Researcher: Which surface does the binder cover? The target is a GIY-YIG nuclease family protein from Bombella apis, possibly just one domain: MPHPQTIEIFLPSGDPQSLRVASVVTRTVSLVEIPRSQLRLFLQRPEAGRVGLYFLFGEEDKTEQPKVYVGQTGKLGERLKQHNMGKDFWNRAVVAVTSKDVLTEVHARFLEVLSLRQAEAVGRYVLDNRQKGGDFPHMSPSMRAVCDELFETISILLTTLGYPVFKPVLEQFPLGEGQV

The starting design is a 64-residue minibinder: SNDRFIRILRQAIKHGSITAIARDEDGELVEKLLTYNPDTKRIRIDIPDPDVGLFDVVSVRPNR

Predicted structure:
Amino acid sequence: MPHPQTIEIFLPSGDPQSLRVASVVTRTVSLVEIPRSQLRLFLQRPEAGRVGLYFLFGEEDKTEQPKVYVGQTGKLGERLKQHNMGKDFWNRAVVAVTSKDVLTEVHARFLEVLSLRQAEAVGRYVLDNRQKGGDFPHMSPSMRAVCDELFETISILLTTLGYPVFKPVLEQFPLGEGQV
Amino acid sequence: SNDRFIRILRQAIKHGSITAIARDEDGELVEKLLTYNPDTKRIRIDIPDPDVGLFDVVSVRPNR
């Protein structure tokens, strides 16, 4: 079980408005947060050639409600370039990567489904995805445990970066307003 | 929310060490320590209880 954690935010440019890299000191997952206007900087980084899970964050046009698209890919840089051409709602991307060979294509597929289901269940963000993830790929119990740990780490880091997409919403109903 | 996060990071950079005070889901105040190393350009955030994932910061104070 995770206990007190140290999170590290690396600012390659020194500017907190620019590309940011988040990690948990004891874990292998890194999130790279990419302002859309700085996609070119991400494309120069080694993470652009990796397998990963990614999130496109933005807002609905009229309601200003937070909006997210969740995907996975064998090559993060190429996929983000495609979305830069093909999707208008997003202004920031967050990609999740690990050291070589830990986050494989099968892990990324599982995490995509898990992310879509959790984001929909929590409801903080409107999902841009037309499909809500489908069925989980078949996994051994040990591979499932790896994915659960990766997802936990990704969720902590997303919340730290200001994207509480998986954080449950606490609802409170005042007494005397039809409470039954 | 991103604007608030950027302001907190700027305070950590400006002062080197800050305490961010947030409300958790139960309304209790939670303190998070942020320290900035200008040589490495890294901000360290110590999270004493990861089950308290609420980042509704209500105030920030320098530690110096």
């Amino acid at each position: 079980m995770p206990h007190p954690q140290t999170i590290e935010i690396f600012l390659p440019s020194g500017d907190p408005q620019s590309l940011r890299v988040a990690s948990v000191v004891t874990r292998t997952v890194s999130l790279v947060e990419i302002p859309r206007s700085q996609l070119r900087l991400f494309l120069q980084r080694p993470e652009a050639g990796r397998v990963g899970l990614y999130f496109l964050f933005g807002e609905e046009d009229k309601t200003e409600q937070p909006k997210v698209y969740v995907g996975q890919t064998g090559k993060l840089g190429e996929r983000l370039k495609q979305h830069n051409m093909g999707k208008d709602f997003w202004n920031r991307a967050v990609v999740a990567v690990t050291s070589k060979d830990v986050l494989t294509e099968v892990h990324a597929r599982f995490l995509e489904v898990l992310s879509l289901r959790q984001a929909e269940a929590v409801g903080r963000y409107v999902l841009d995805n037309r499909q809500k993830g489908g069925d989980f790929p078949h996994m051994s119990p040990s591979m499932r445990a790896v994915c659960d740990e990766l997802f936990e780490t990704i969720s902590i880091l997303l919340t730290t970066l200001g994207y509480p997409v998986f954080k449950p919403v606490l609802e409170q109903f005042p007494l005397g307003e039809g409470q039954v | 929310s991103n604007d608030r996060f950027i302001r907190i990071l700027r305070q950590a950079i400006k002062h080197g060490s800050i305490t961010a005070i947030a409300r958790d889901e139960d309304g209790e105040l939670v303190e998070k320590l942020l320290t900035y190393n200008p040589d490495t350009k890294r901000i360290r955030i110590d999270i004493p209880d990861p089950d308290v994932g609420l980042f509704d910061v209500v105030s920030v104070r320098p530690n110096r």

Modeller: Mainly the target's N-terminal strand, Q5 to L11, which pairs with the binder's third strand. The binder's first helix lies across target P16, Q17 and R20 and reaches T160 and L161. Every structure and outcome here comes from prediction, with no binding measurements behind it.

Researcher: Does R10Q+D46E improve complementarity with the target?

Modeller: No, predicted binding is about unchanged. In the binder's helix, R10 rests against target P16 and Q17 and hydrogen-bonds to Q17, whereas glutamine only grazes P16. On the binder's strand, E46 loses the hydrogen bond D46 makes to target T6. Both bonds appear dispensable. The starting design remains the current lead.

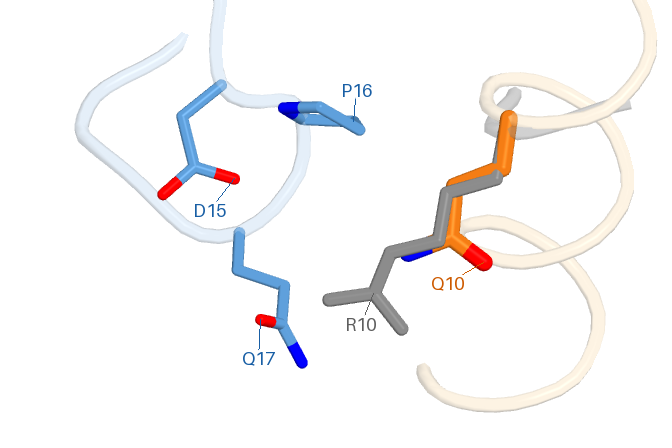
R10Q near target D15, P16 and Q17, with the old side chain gray, the new one orange and target residues blue. Dashes in these pictures mark polar contacts in a single prediction; the description keeps to bonds found in a majority of the models.

Researcher: Will the target be bound less tightly after E25D+D46N?

Modeller: No, about equally tightly in the prediction. Binder loop residue E25 lies against target L170, and aspartate keeps that contact while adding a salt bridge to target K167. N46 still hydrogen-bonds to target T6. Neither mutation is kept.

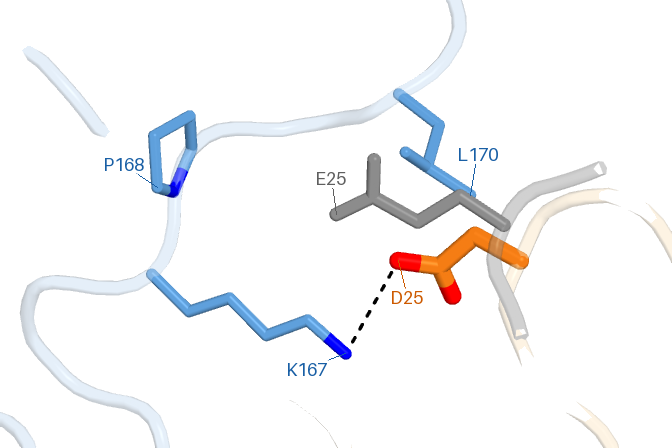
E25D beside target K167, P168 and L170.

Researcher: Does I47V help or hurt?

Modeller: Neither, by the prediction, so it is dropped. Valine preserves the backbone hydrogen bond to target Q5 and the contact with target I7, and also leans on Q5. Both side chains are beta-branched and hydrophobic, which suits a strand.

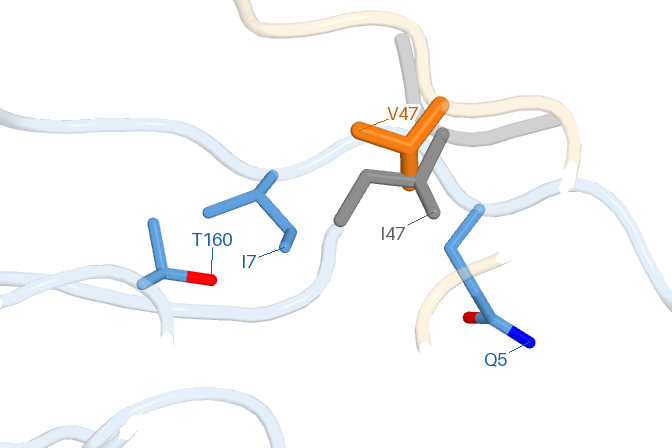
I47V with target Q5, I7 and T160.

Researcher: Can the R23K+K41R candidate out-bind the current lead?

Modeller: No, it is predicted to tie, and the lead stands. Position 23, in the binder's first strand, has no lasting target contact either way. R41 loses lysine's packing against target F10 but keeps the hydrogen bonds to the backbone of target L11 and P12. Binder R10 gains a salt bridge to target D15, with no evident net benefit.

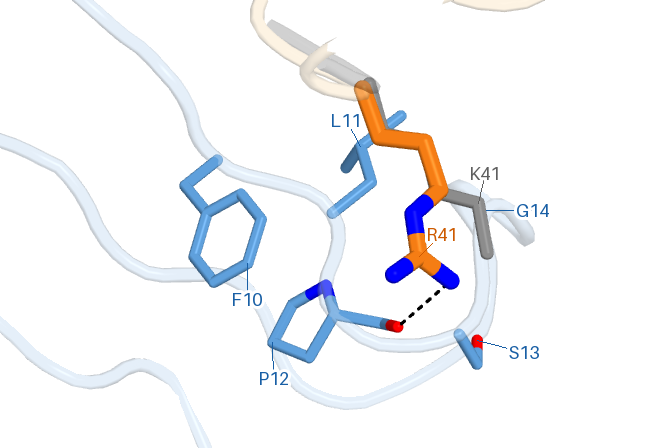
K41R alongside target F10, L11, P12, S13 and G14.

Researcher: Should F55D be considered a downgrade?

Modeller: No, it is modelled as a lateral move and is not adopted. This binder loop phenylalanine only brushes target T159, so there is probably little to lose. Aspartate settles against target G162, and binder I47 picks up target T160.

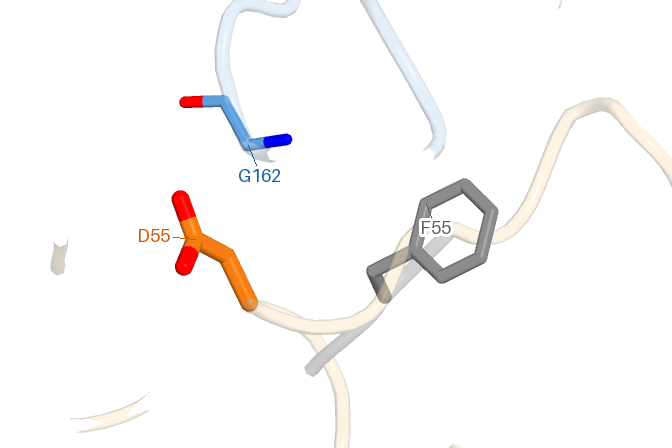
F55D near target G162, with the old binder laid onto the new pose.

Researcher: Does E25D alone leave binding unchanged?

Modeller: Yes, essentially unchanged in the prediction, so the lead stays. Here it trades contact with target L170 for the salt bridge to target K167. Such charge pairs often gain little when they must compete with water.

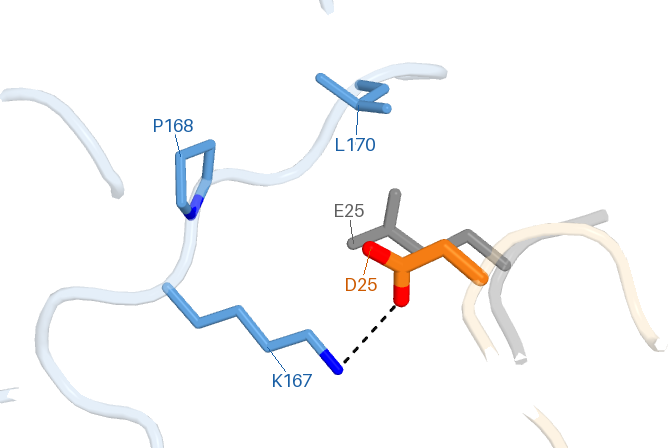
E25D with target K167, P168 and L170.

Researcher: Does E25R+I45V improve the fit at the interface?

Modeller: No, computed binding is much the same, and neither is retained. R25 still rests on target L170 despite the reversed charge, while binder D51 forms a salt bridge with target K167. V45 keeps the backbone hydrogen bond to target I7.

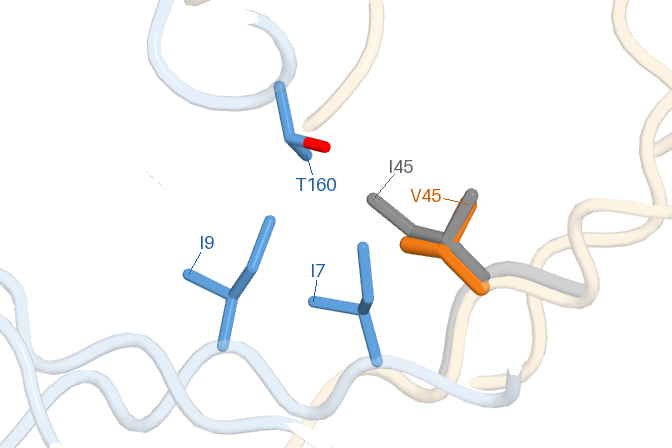
I45V near target I7, I9 and T160.

Researcher: Will I43T+I47V loosen the hold on the target?

Modeller: Yes, predicted binding is weaker, so the pair is rejected. T43 keeps its backbone bond to target I9, and V47 still bonds to target Q5 and touches I7, so the contacts don't explain the loss. Since I47V alone is neutral, suspicion falls on I43T, though it never appears by itself. Threonine may put a polar hydroxyl where a hydrophobic side chain fits better.

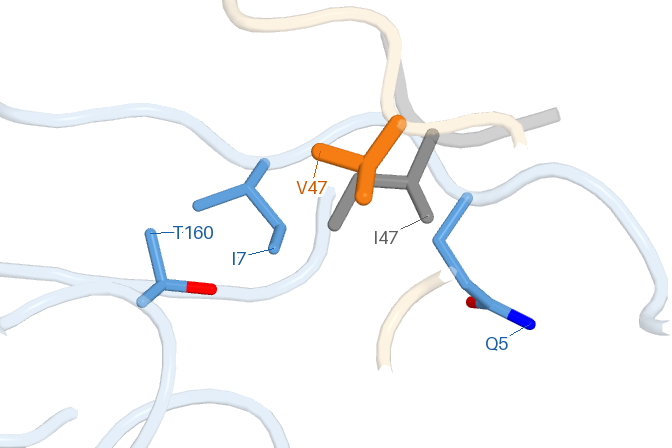
I47V beside target Q5, I7 and T160.

Researcher: Does F5V+F55D help or hurt?

Modeller: It helps predicted binding and becomes the current lead. In the binder's helix, F5 presses on target R20, T160 and L161, while the smaller valine only skims R20, L161 and G162. D55 lightly touches target G162 in place of T159.

The new contacts arise elsewhere: binder L9 meets target R20, binder I13 meets target L11, and binder L54 makes a backbone hydrogen bond with target T160. Removing bulk may let the helix and loop seat better. F55D alone is neutral, so F5V seems to matter, either by itself or in partnership with it.

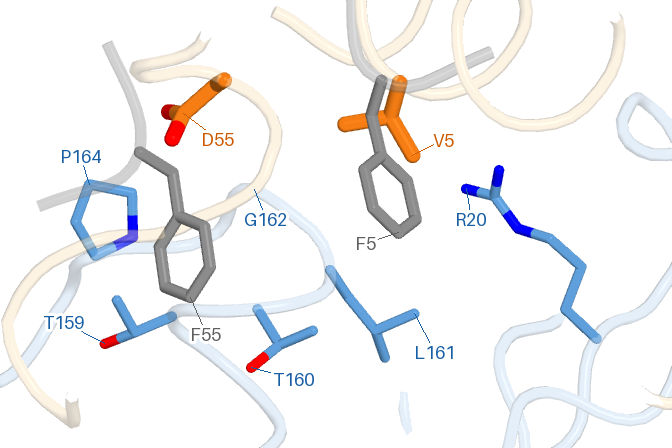
F5V+F55D among target R20, T159, T160, L161, G162 and P164.

Researcher: Can R10V out-bind this new lead?

Modeller: No, the prediction is a tie, and R10 stays. Valine gives up the hydrogen bond to target Q17 and hardly reaches P16, and binder I6 also loses contact with P16. As with the earlier glutamine, this suggests the arginine is not essential.

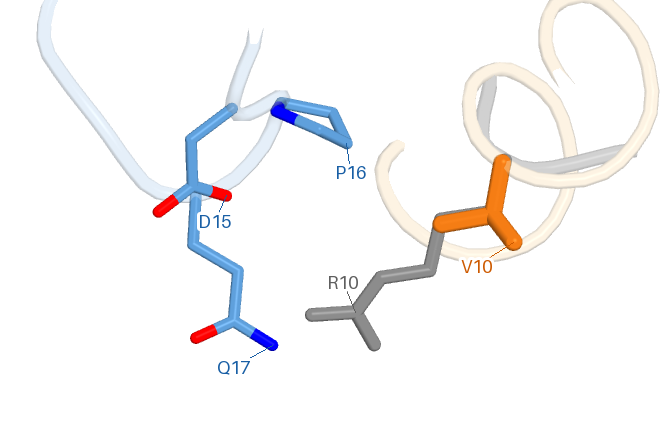
R10V near target D15, P16 and Q17.

Researcher: Is N2Q a downgrade from the current lead?

Modeller: No, it is a predicted upgrade, and it joins F5V+F55D in the lead. At the start of the binder's helix, N2 hydrogen-bonds to target R20 and touches R92. Glutamine keeps the R20 bond, adds one to the backbone of target L161, and lies against target Y163 instead of R92. Its extra methylene plausibly lets the amide bridge two parts of the target, outweighing a lost contact between binder P50 and target P2.

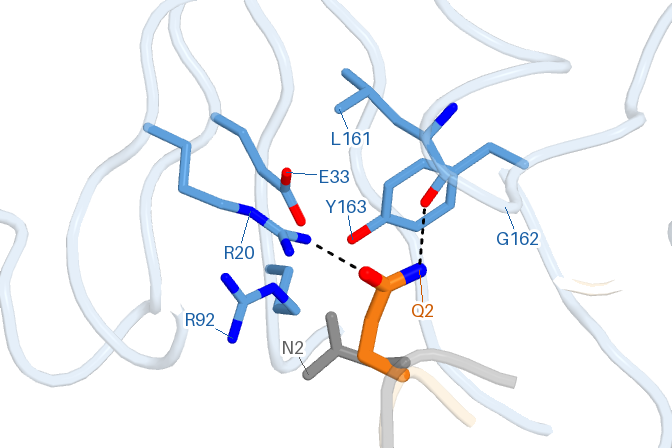
N2Q among target R20, E33, R92, L161, G162 and Y163.

Researcher: Does K41R alone leave binding unchanged?

Modeller: Yes, as far as the prediction shows, so it is not carried forward. Arginine, also long and positive, here keeps lysine's contact with target F10 and its bonds to L11 and P12. Binder I47 loses its packing on target I7 without apparent cost.

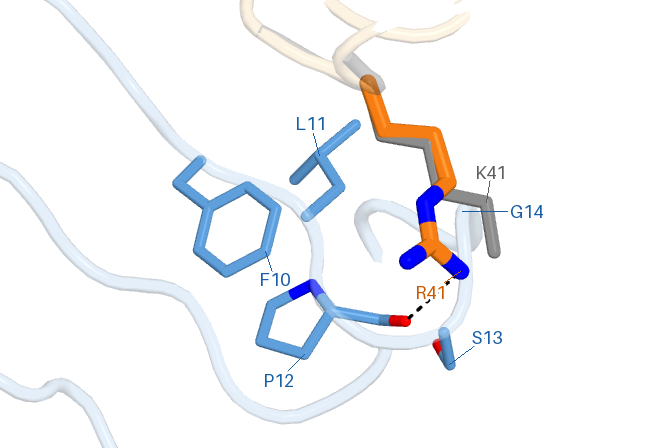
K41R beside target F10, L11, P12, S13 and G14.

Researcher: Does K41R+I47V improve complementarity?

Modeller: No, modelled binding holds level, as does the lead. Both keep their backbone bonds, but R41 leaves target F10, and V47 exchanges target T160 for Q5. New hydrophobic contacts, from binder L9 to target I9 and binder I43 to target L11, may compensate.

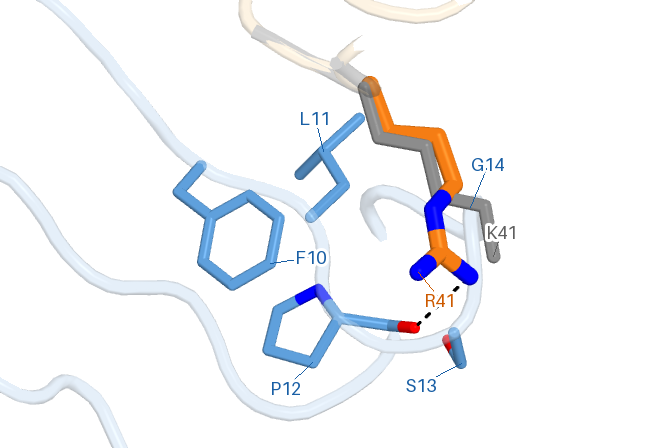
K41R with target F10, L11, P12, S13 and G14.

Researcher: Will the target be held less tightly after E25A+I45V?

Modeller: No, it is expected to be held about as tightly, and neither mutation is kept. Even alanine at position 25 touches target L170. V45 loses isoleucine's contact with target I9 but preserves the backbone bond to target I7, which may matter more.

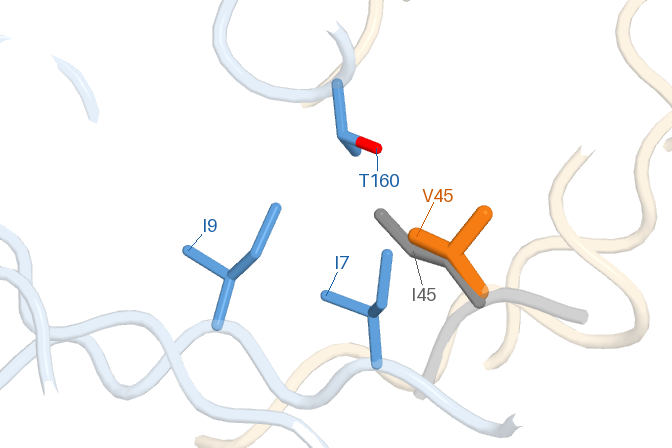
I45V beside target I7, I9 and T160.

Researcher: Does E25N+I47V help or hurt?

Modeller: Neither, in the prediction, so the lead is unchanged. N25 makes only glancing contact with target K167 and L170. V47 loses target T160 but retains the Q5 backbone bond and the I7 contact, while binder I43 gains target L11.

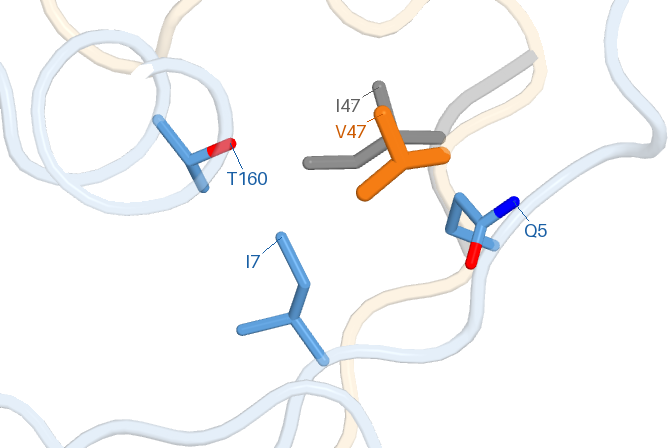
I47V near target Q5, I7 and T160.

Researcher: Which design is best overall?

Modeller: The one carrying N2Q+F5V+F55D. It has a confidently modelled interface and far better predicted binding than the start: SQDRVIRILRQAIKHGSITAIARDEDGELVEKLLTYNPDTKRIRIDIPDPDVGLDDVVSVRPNR

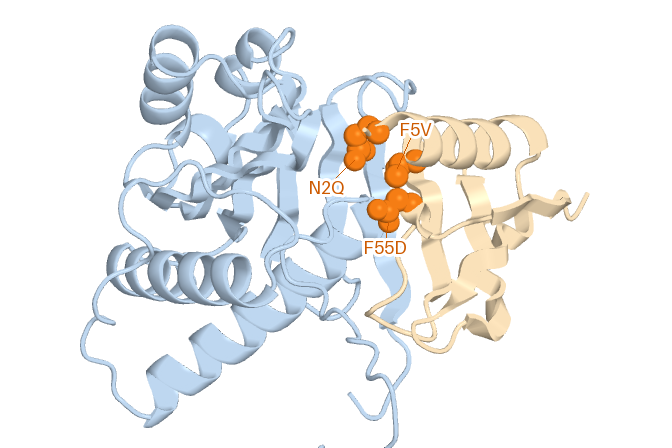
The whole final complex, with the target pale blue, the binder pale orange and side chains that differ from the start as orange spheres.

Researcher: What does this target want from a binder?

Modeller: The predictions favor a strand whose positions 41, 43, 45 and 47 pair with the backbone of target L11, I9, I7 and Q5. Lysine or arginine serves at 41, and isoleucine or valine at 45 and 47. Position 43 seems best left hydrophobic, avoiding threonine. Binder R42 and R44 form salt bridges with target E8, though neither is varied.

In the helix, hydrophobic I6, L9 and I13 cover target P16 and its surroundings. The predictions favor glutamine at 2, linking target R20 and L161, and valine over bulky phenylalanine at 5, together with aspartate at 55. In that setting, binder L54 bonds to the backbone of target T160. Positions 10, 25 and 46 tolerate the substitutions tried, and adding a salt bridge from position 25 brings no predicted gain.